Student: The target is a Myxococcota protein containing a peptidase M17 leucyl aminopeptidase N-terminal domain, and the binder is a 70-residue minibinder.

Target sequence, possibly a single domain: MAGPSFDPSGAVRFDLRNGAASDAKGKRVVLIPVEALSALGDGQRLALAMIGQATGQACGARVASRLGGDAGVRKASLEDVVSHLAGELAVAGLGMLHIERWGRALVCVLAQAPIADEAFLEATLSGALSSATGREVMCACMGAEGGQTKFFCGAAATADRVRTAVGEGKRPAEILASLQEGGAS

Starting binder: KVSLSELWEGLGDDKSIFDVLFSDDFSFDKFWEIVEKRLKELGKTEEDLDAEPLEDSSDDGLPRYRLIVR

A model of the two together, with the target as the first chain:
């Protein structure tokens, strides 16, 4: 899951004397039952997505910090970013991230996510990848099966095309095939 | 076997895989043009990519692989 360079030590620090928990960057955090967050999806979906984006941004910022900031991130391999982000998402309890290749297409996969709301997951992964890479990244869910949610991640315009195709009922392989031609024609 | 990161090491110092993946004019054809060029430069083919094949995980007919995370 997470690569061997990810070290979870000190990912959360508890200070029982002051009733506090902090992340690796010293930011105060709280433990919220998953059921409370999932309930927002019934009528407060925008709020849930905003929580996802903020949480993802924090995960990605910790990745960028571990990789040496903007300069380090520009030199980082895909494997370095993915392994560290997978570790940060796992520490946050949000699921297991990995990358699949389908023919020649790359697909981001988040497994065993406790919150299955697609807008939440899109916002979380978008925030995480944007913060980790220093670029604007938008993720579009292409579907879920077997406890895994599959995403295209890229520029906003491309992600919007994926989202539209999903809404038209196209299957993931059909969607990815359309991206082989992209805007090149 | 070769990983995607190894393919990108031979590109210019100011090029990042994320500049390609997240560009406004992205397409998998453009991405794969770079990958194929690098594979050819290394004397490798697509079959040499370092990835774990996944068995019968889909009915869409595409071979699927999990990329190795280090």
């Amino acid at each position: 899951m997470a690569g061997p360079s990810f070290d979870p030590s000190g990912a959360v620090r508890f200070d029982l004397r002051n009733g506090a928990a902090s992340d690796a960057k010293g930011k105060r955090v709280v433990l919220i039952p998953v059921e409370a967050l999932s309930a927002l999806g019934d009528g407060q979906r925008l709020a849930l997505a905003m929580i996802g984006q903020a949480t993802g941004q924090a995960c990605g910022a910790r990745v960028a910090s571990r990789l040496g900031g903007d300069a380090g991130v520009r030199k980082a391999s895909l494997e370095d970013v993915v392994s560290h982000l997978a570790g940060e998402l796992a520490v946050a309890g949000l699921g297991m991230l990995h990358i699949e290749r389908w023919g020649r297409a790359l697909v981001c996969v988040l497994a065993q996510a406790p919150i299955a709301d697609e807008a939440f997951l899109e916002a979380t992964l978008s925030g995480a990848l944007s913060s980790a890479t220093g670029r604007e990244v938008m993720c579009a869910c292409m579907g879920a099966e077997g406890g895994q949610t599959k995403f295209f991640c890229g520029a906003a315009a491309t992600a919007d095309r994926v989202r539209t195709a999903v809404g038209e009922g196209k299957r993931p392989a059909e969607i990815l095939a359309s991206l082989q031609e992209g805007g090149a024609s | 076997k070769v990983s995607l990161s190894e393919l990108w090491e031979g590109l210019g110092d100011d090029k990042s895989i994320f500049d390609v993946l997240f560009s406004d004019d992205f397409s998998f054809d453009k991405f794969w043009e770079i990958v194929e060029k690098r594979l050819k430069e290394l004397g490798k083919t697509e079959e040499d990519l370092d990835a774990e094949p996944l068995e019968d995980s889909s009915d869409d007919g595409l071979p699927r692989y999990r990329l190795i995370v280090r």

Where is the site?

Tutor: It spans the target's helix around Leu78, its strand from Leu97 to Trp102, its loop around Arg135 and its helix around Leu179. However plausible they look, the structures and binding effects here are computed, not measured.

Student: Does Phe18Leu/Glu36Gln in the binder favour binding or disfavour it?

Tutor: Neither, the prediction suggests. In the binder's second helix, Leu18 keeps phenylalanine's contacts with target Leu78, Thr133 and Arg135 but loses Val81. In the third helix, Gln36 only grazes target Arg104, where glutamate forms a salt bridge. The starting design remains the current lead.

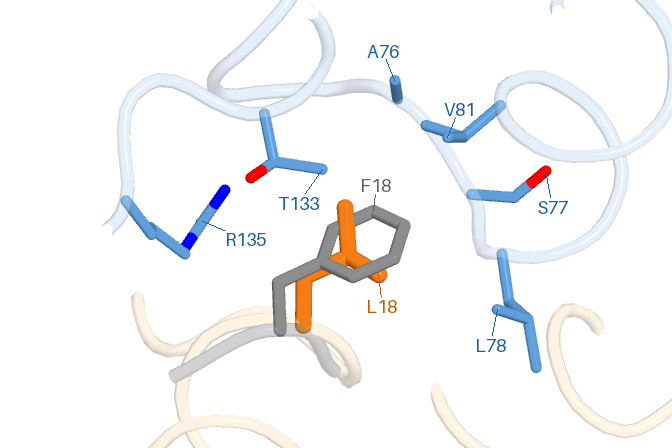
Phe18Leu near target Leu78, Val81, Thr133 and Arg135, with the old side chain gray, the new one orange and target residues blue. The close-ups each come from a single predicted structure, whose polar contacts are dashed; a bond that most other predictions lack is treated as absent in the text.

Student: What does Trp8Phe/Val69Gln do to binding?

Tutor: It strengthens predicted binding. Binder position 8, in the first helix, has no stable target contact either way. Near the binder's end, Gln69 keeps valine's contacts with target Val82 and Ser83 and adds His98. Its longer reach may help, but this trial cannot separate the mutations. Both carry forward into the current lead.

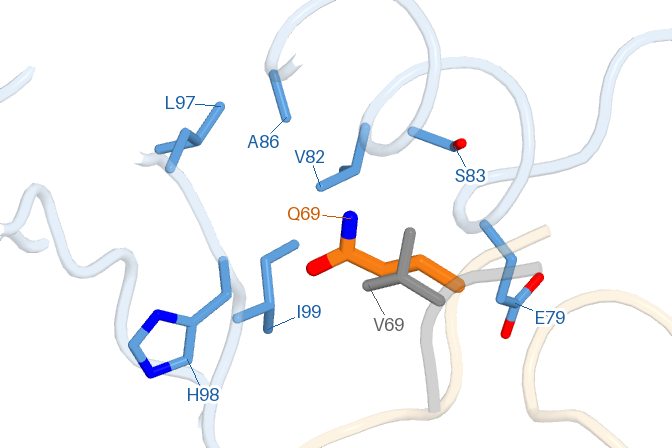
Val69Gln near target Val82, Ser83 and His98.

Student: Does Phe22Met make the binder bind better?

Tutor: No, predicted binding stays about the same. Binder Phe22, in the second helix, rests against target Thr133, Arg135, Val137 and Gly154. Methionine keeps all but Thr133, so another sizeable nonpolar side chain seems adequate. The current lead keeps Phe22.

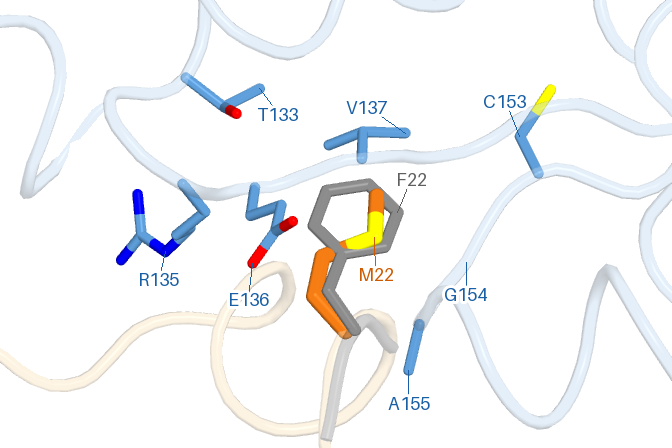
Phe22Met near target Thr133, Arg135, Val137 and Gly154.

Student: Suppose Phe18Tyr goes in. What happens to binding?

Tutor: Predicted binding decreases sharply. Binder Tyr18 hydrogen-bonds to the backbone of target Ser77 and Leu78 and reaches Val73, but loses phenylalanine's contact with Arg135. Fitting a hydroxyl into this largely nonpolar spot may cost more than the new bonds repay.

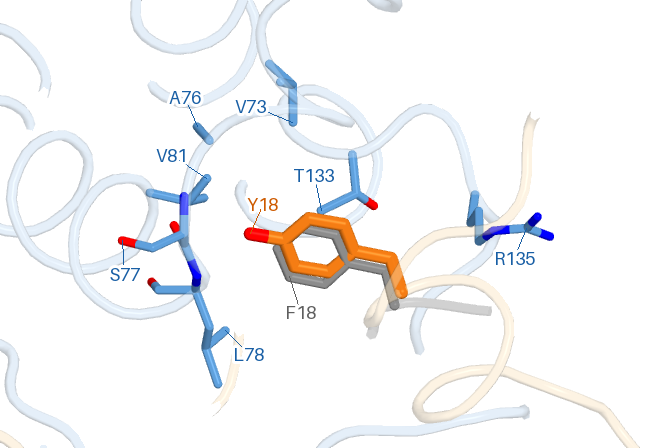
Phe18Tyr near target Val73, Ser77, Leu78 and Arg135.

Student: Does Asp13Ser/Leu21His favour binding or disfavour it?

Tutor: It strongly disfavours it in the prediction. Binder loop position 13 has no lasting target contact before or after. In the second helix, Leu21 touches target Leu78, whereas His21 touches Leu106. A polar ring may sit poorly between these leucines, though the loop mutation could also contribute.

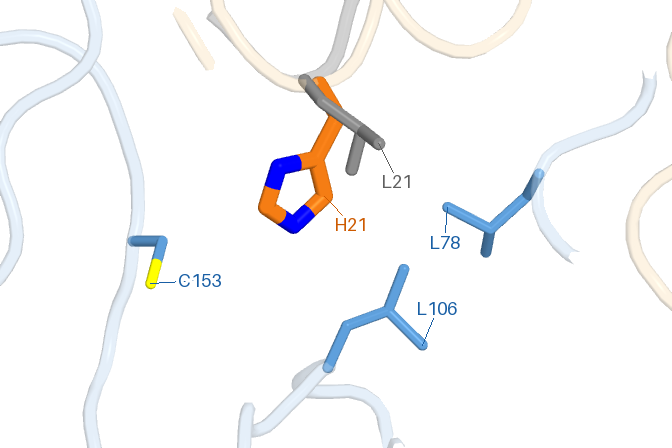
Leu21His near target Leu78, Leu106 and Cys153.

Student: What does Glu46Lys do to binding?

Tutor: It weakens predicted binding. Glu46, in a binder loop, forms salt bridges with target Arg101 and Arg104, while lysine finds no stable partner. Reversing the charge probably replaces attraction to those arginines with repulsion.

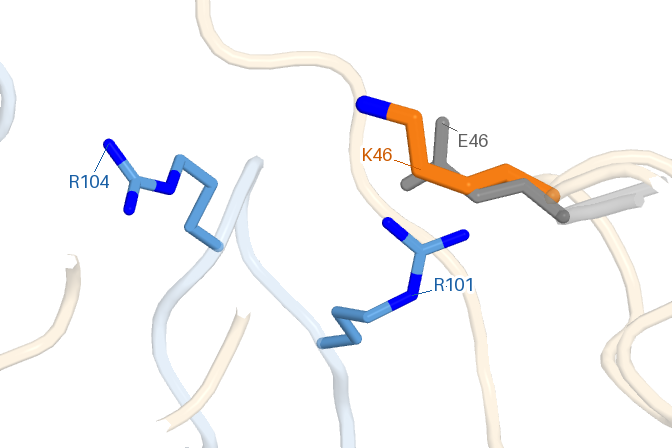
Glu46Lys with target Arg101 and Arg104.

Student: Does Phe26Tyr improve binding?

Tutor: No, it is predicted to bind far worse. Binder Phe26, in a loop, lies against target Phe152, and tyrosine loses that contact. Nearby, binder Phe28 loses its contact with target Leu106 and its backbone hydrogen bond to Leu179. One added hydroxyl seems to unsettle the surrounding hydrophobic patch.

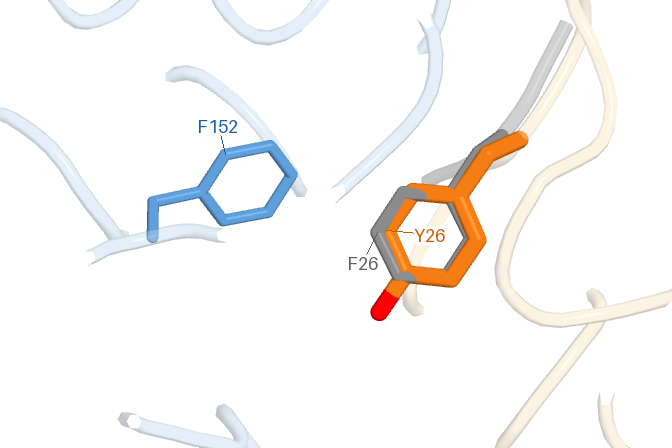
Phe26Tyr with target Phe152.

Student: If Phe18His is introduced, what happens?

Tutor: Computed binding drops steeply. Binder His18 still touches target Leu78 and Val81 and hydrogen-bonds to the Ala76 backbone, but phenylalanine's contacts with Ser77, Thr133 and Arg135 disappear. As with tyrosine, a hydrogen bond appears a poor trade for close packing.

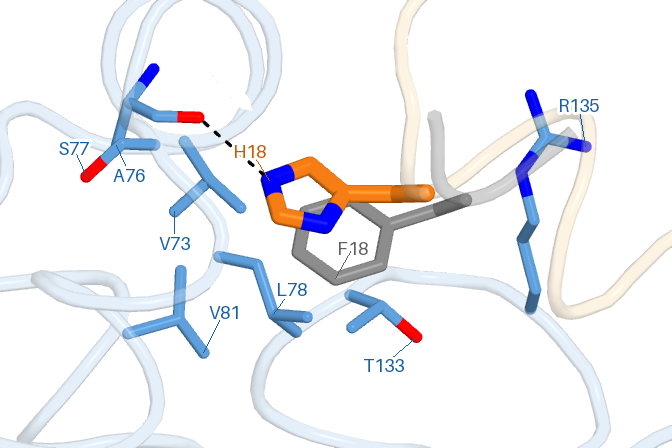
Phe18His near target Ala76, Leu78, Val81 and Thr133.

Student: Is Phe22Val/Phe31Val favourable or unfavourable?

Tutor: Very unfavourable for predicted binding. Binder Val22 keeps target Arg135 and Gly154 but loses Thr133 and Val137. In the third helix, Val31 loses the contact Phe31 makes with target Leu106. Valine is probably too short for these gaps, although each mutation's share is unknown.

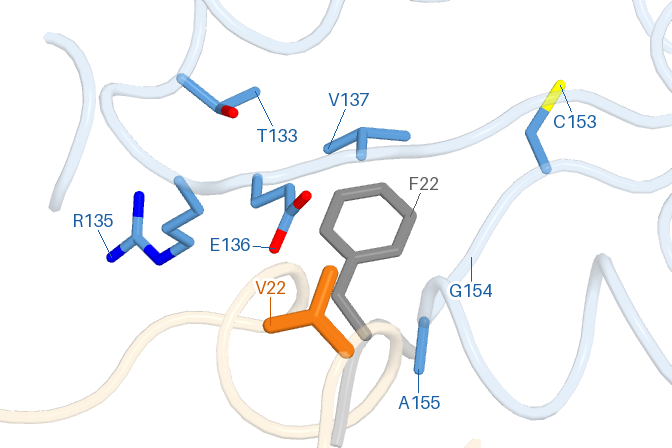
Phe22Val near target Thr133, Arg135, Val137 and Gly154.

Student: What does Asp13Arg/Arg64Pro do to binding?

Tutor: It greatly weakens predicted binding. In the current lead, Asp13 has no stable partner, while Arg64, in the binder's second strand, leans on target Trp102 near the like-charged Lys150. The mutant cannot be placed reliably, so its contacts are unknown. Proline might distort a strand that pairs with the target's backbone, but Arg13 could matter too.

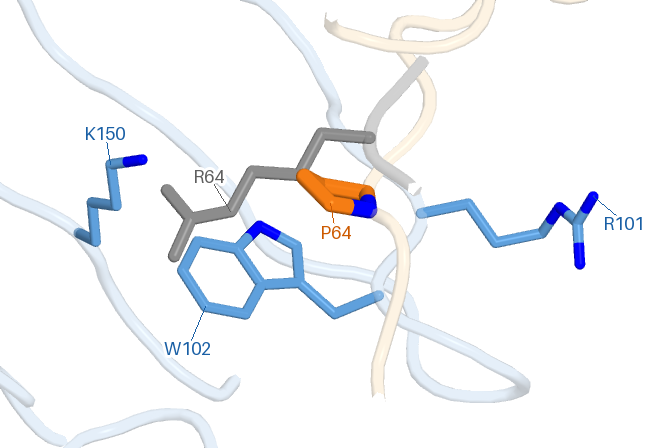
Arg64Pro with target Arg101, Trp102 and Lys150.

Student: Does Phe18Ser make it bind better?

Tutor: No, modelled binding is much worse. Binder Ser18 only brushes target Thr133 and Arg135, giving up Ser77, Leu78 and Val81. With leucine tolerated, and tyrosine, histidine and serine all costly, this position appears to need both bulk and a fully nonpolar side chain.

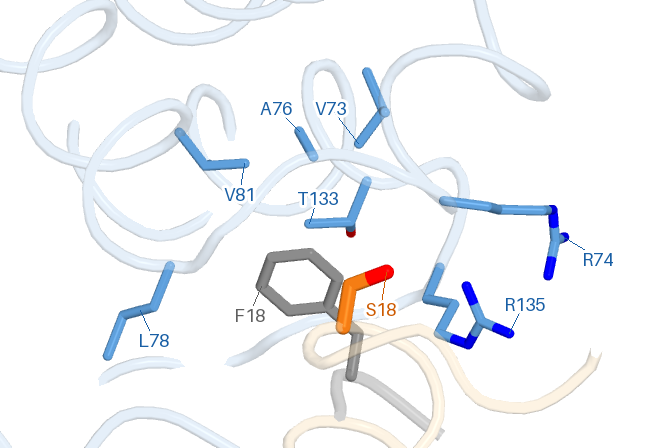
Phe18Ser with target Leu78, Val81, Thr133 and Arg135.

Student: Say we introduce Leu4Met/Arg64Trp. What happens?

Tutor: Expected binding decreases greatly. Binder Leu4, in the first helix, hydrogen-bonds through its backbone to target Glu79, and Arg64 contacts target Trp102. No trustworthy arrangement emerges for the mutant, so contacts cannot explain the loss. Both trials replacing Arg64 end this way, which casts suspicion on that position without isolating it.

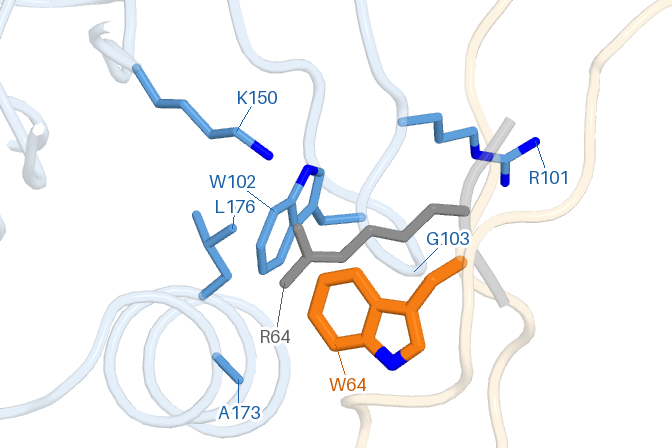
Arg64Trp with target Trp102, Lys150, Ala173 and Leu176.

Student: Does Ala51Phe favour binding or disfavour it?

Tutor: It favours predicted binding. Ala51, in the binder's first strand, has no stable target contact, whereas phenylalanine reaches target Arg101. An aromatic face suits arginine's flat, charged end and its hydrocarbon stem, which may explain the gain. Binder Arg64 also gains a salt bridge to target Glu100 and no longer sits close to Lys150. Phe51 joins Phe8 and Gln69 in the current lead.

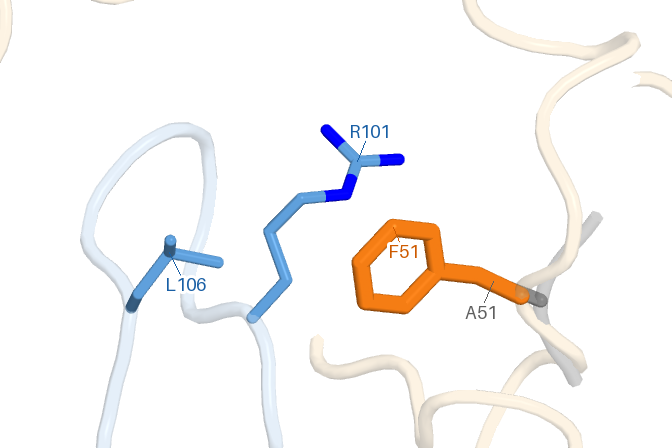
Ala51Phe with target Arg101 and Leu106.

Student: What does Tyr65Asp do to binding?

Tutor: It weakens computed binding. In the binder's second strand, Asp65 keeps tyrosine's backbone hydrogen bond and contact with target Arg101, and adds a salt bridge to it. However, binder Glu46 loses its own bridge to that arginine. The two acids may compete, leaving little to offset the missing aromatic ring.

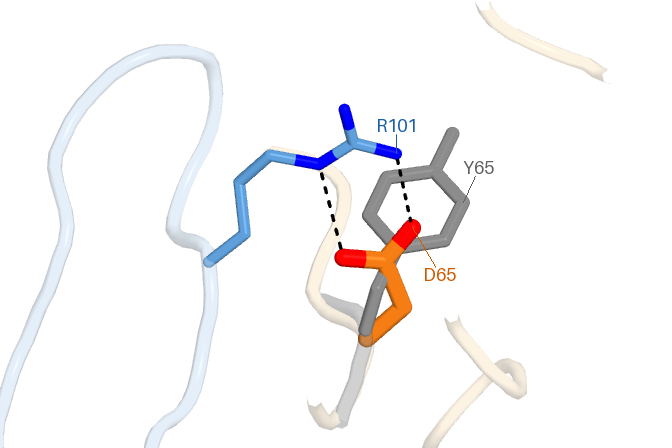
Tyr65Asp with target Arg101.

Student: Does Phe26Trp/Phe31Arg give better binding?

Tutor: No, predicted binding is far worse. Binder Phe26 and Phe31 touch target Phe152 and Leu106 respectively, and neither replacement holds a contact. Binder Leu4 and Ser5 also lose hydrogen bonds to target Glu79. Tryptophan may be too bulky, arginine too polar, or both.

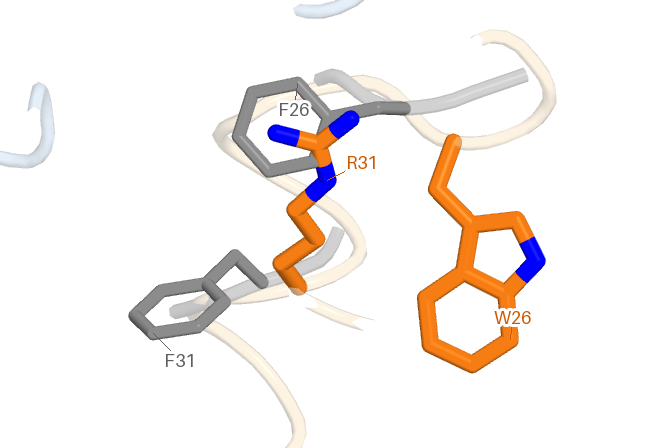
Phe26Trp/Phe31Arg, with the old binder laid onto the new pose and no target residue close enough to draw.

Student: What happens if Phe22Glu/Phe28Asp is introduced?

Tutor: Modelled binding falls sharply. Binder Glu22 keeps target Arg135 and hydrogen-bonds to the Glu136 backbone, but loses Thr133, Val137, Cys153 and Gly154. Binder Phe28, in the third helix, nestles among target Ala105, Leu106, Leu176, Leu179 and Gln180, and aspartate keeps none of these. Charged groups probably suit these largely nonpolar surfaces poorly, though the two effects are not separated.

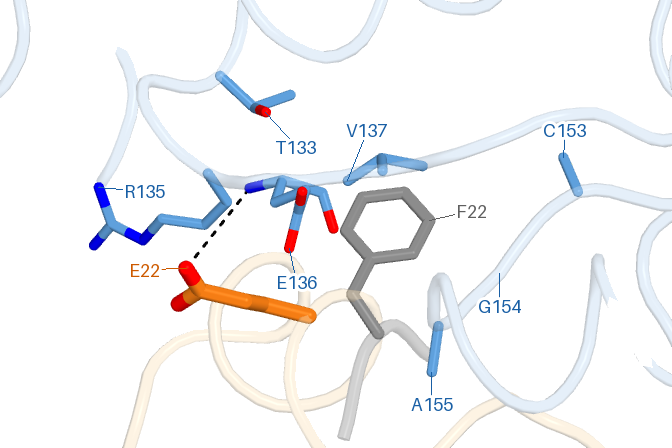
Phe22Glu near target Arg135, Glu136, Val137 and Cys153.

Student: Which design comes out best overall?

Tutor: The one carrying Trp8Phe/Ala51Phe/Val69Gln. It is predicted to bind far better than the starting design, with a confidently modelled interface.

Its sequence: KVSLSELFEGLGDDKSIFDVLFSDDFSFDKFWEIVEKRLKELGKTEEDLDFEPLEDSSDDGLPRYRLIQR

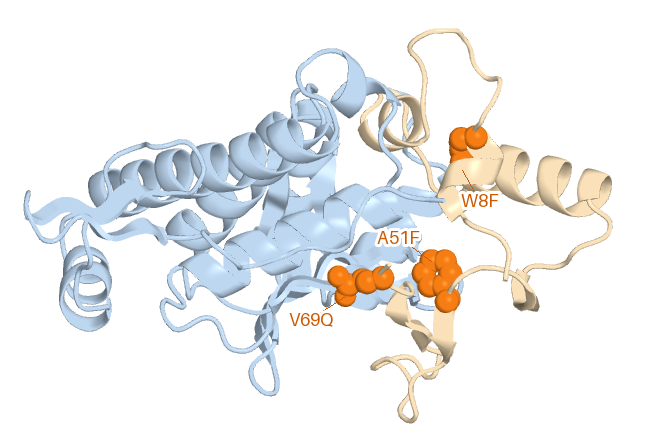
The whole final complex, with the target pale blue, the binder pale orange and the Trp8Phe/Ala51Phe/Val69Gln side chains as orange spheres.

Student: So what does this target want from a binder?

Tutor: The predictions favour large nonpolar side chains at binder positions 18 and 22, facing target Leu78, Thr133, Arg135 and Val137. Phenylalanine serves at both, with leucine tolerated at 18 and methionine at 22. They favour binder Phe26 against target Phe152 and, on evidence from paired mutations only, binder Phe28 and Phe31 around target Leu106.

The binder's second strand pairs with the target's backbone at Ile99 and Arg101. Around that arginine, the predictions favour aromatic residues at binder positions 51 and 65, and an acid at 46 that also reaches target Arg104. Binder Arg64 seems worth keeping, as do Phe8 and Gln69 together, while the Glu36 salt bridge looks dispensable.

They argue against polar side chains at binder position 18, an added hydroxyl at 26, a positive charge at 46 and an acid at 65. Shrinking or charging the other interface phenylalanines also looks risky, even when a new hydrogen bond appears in return.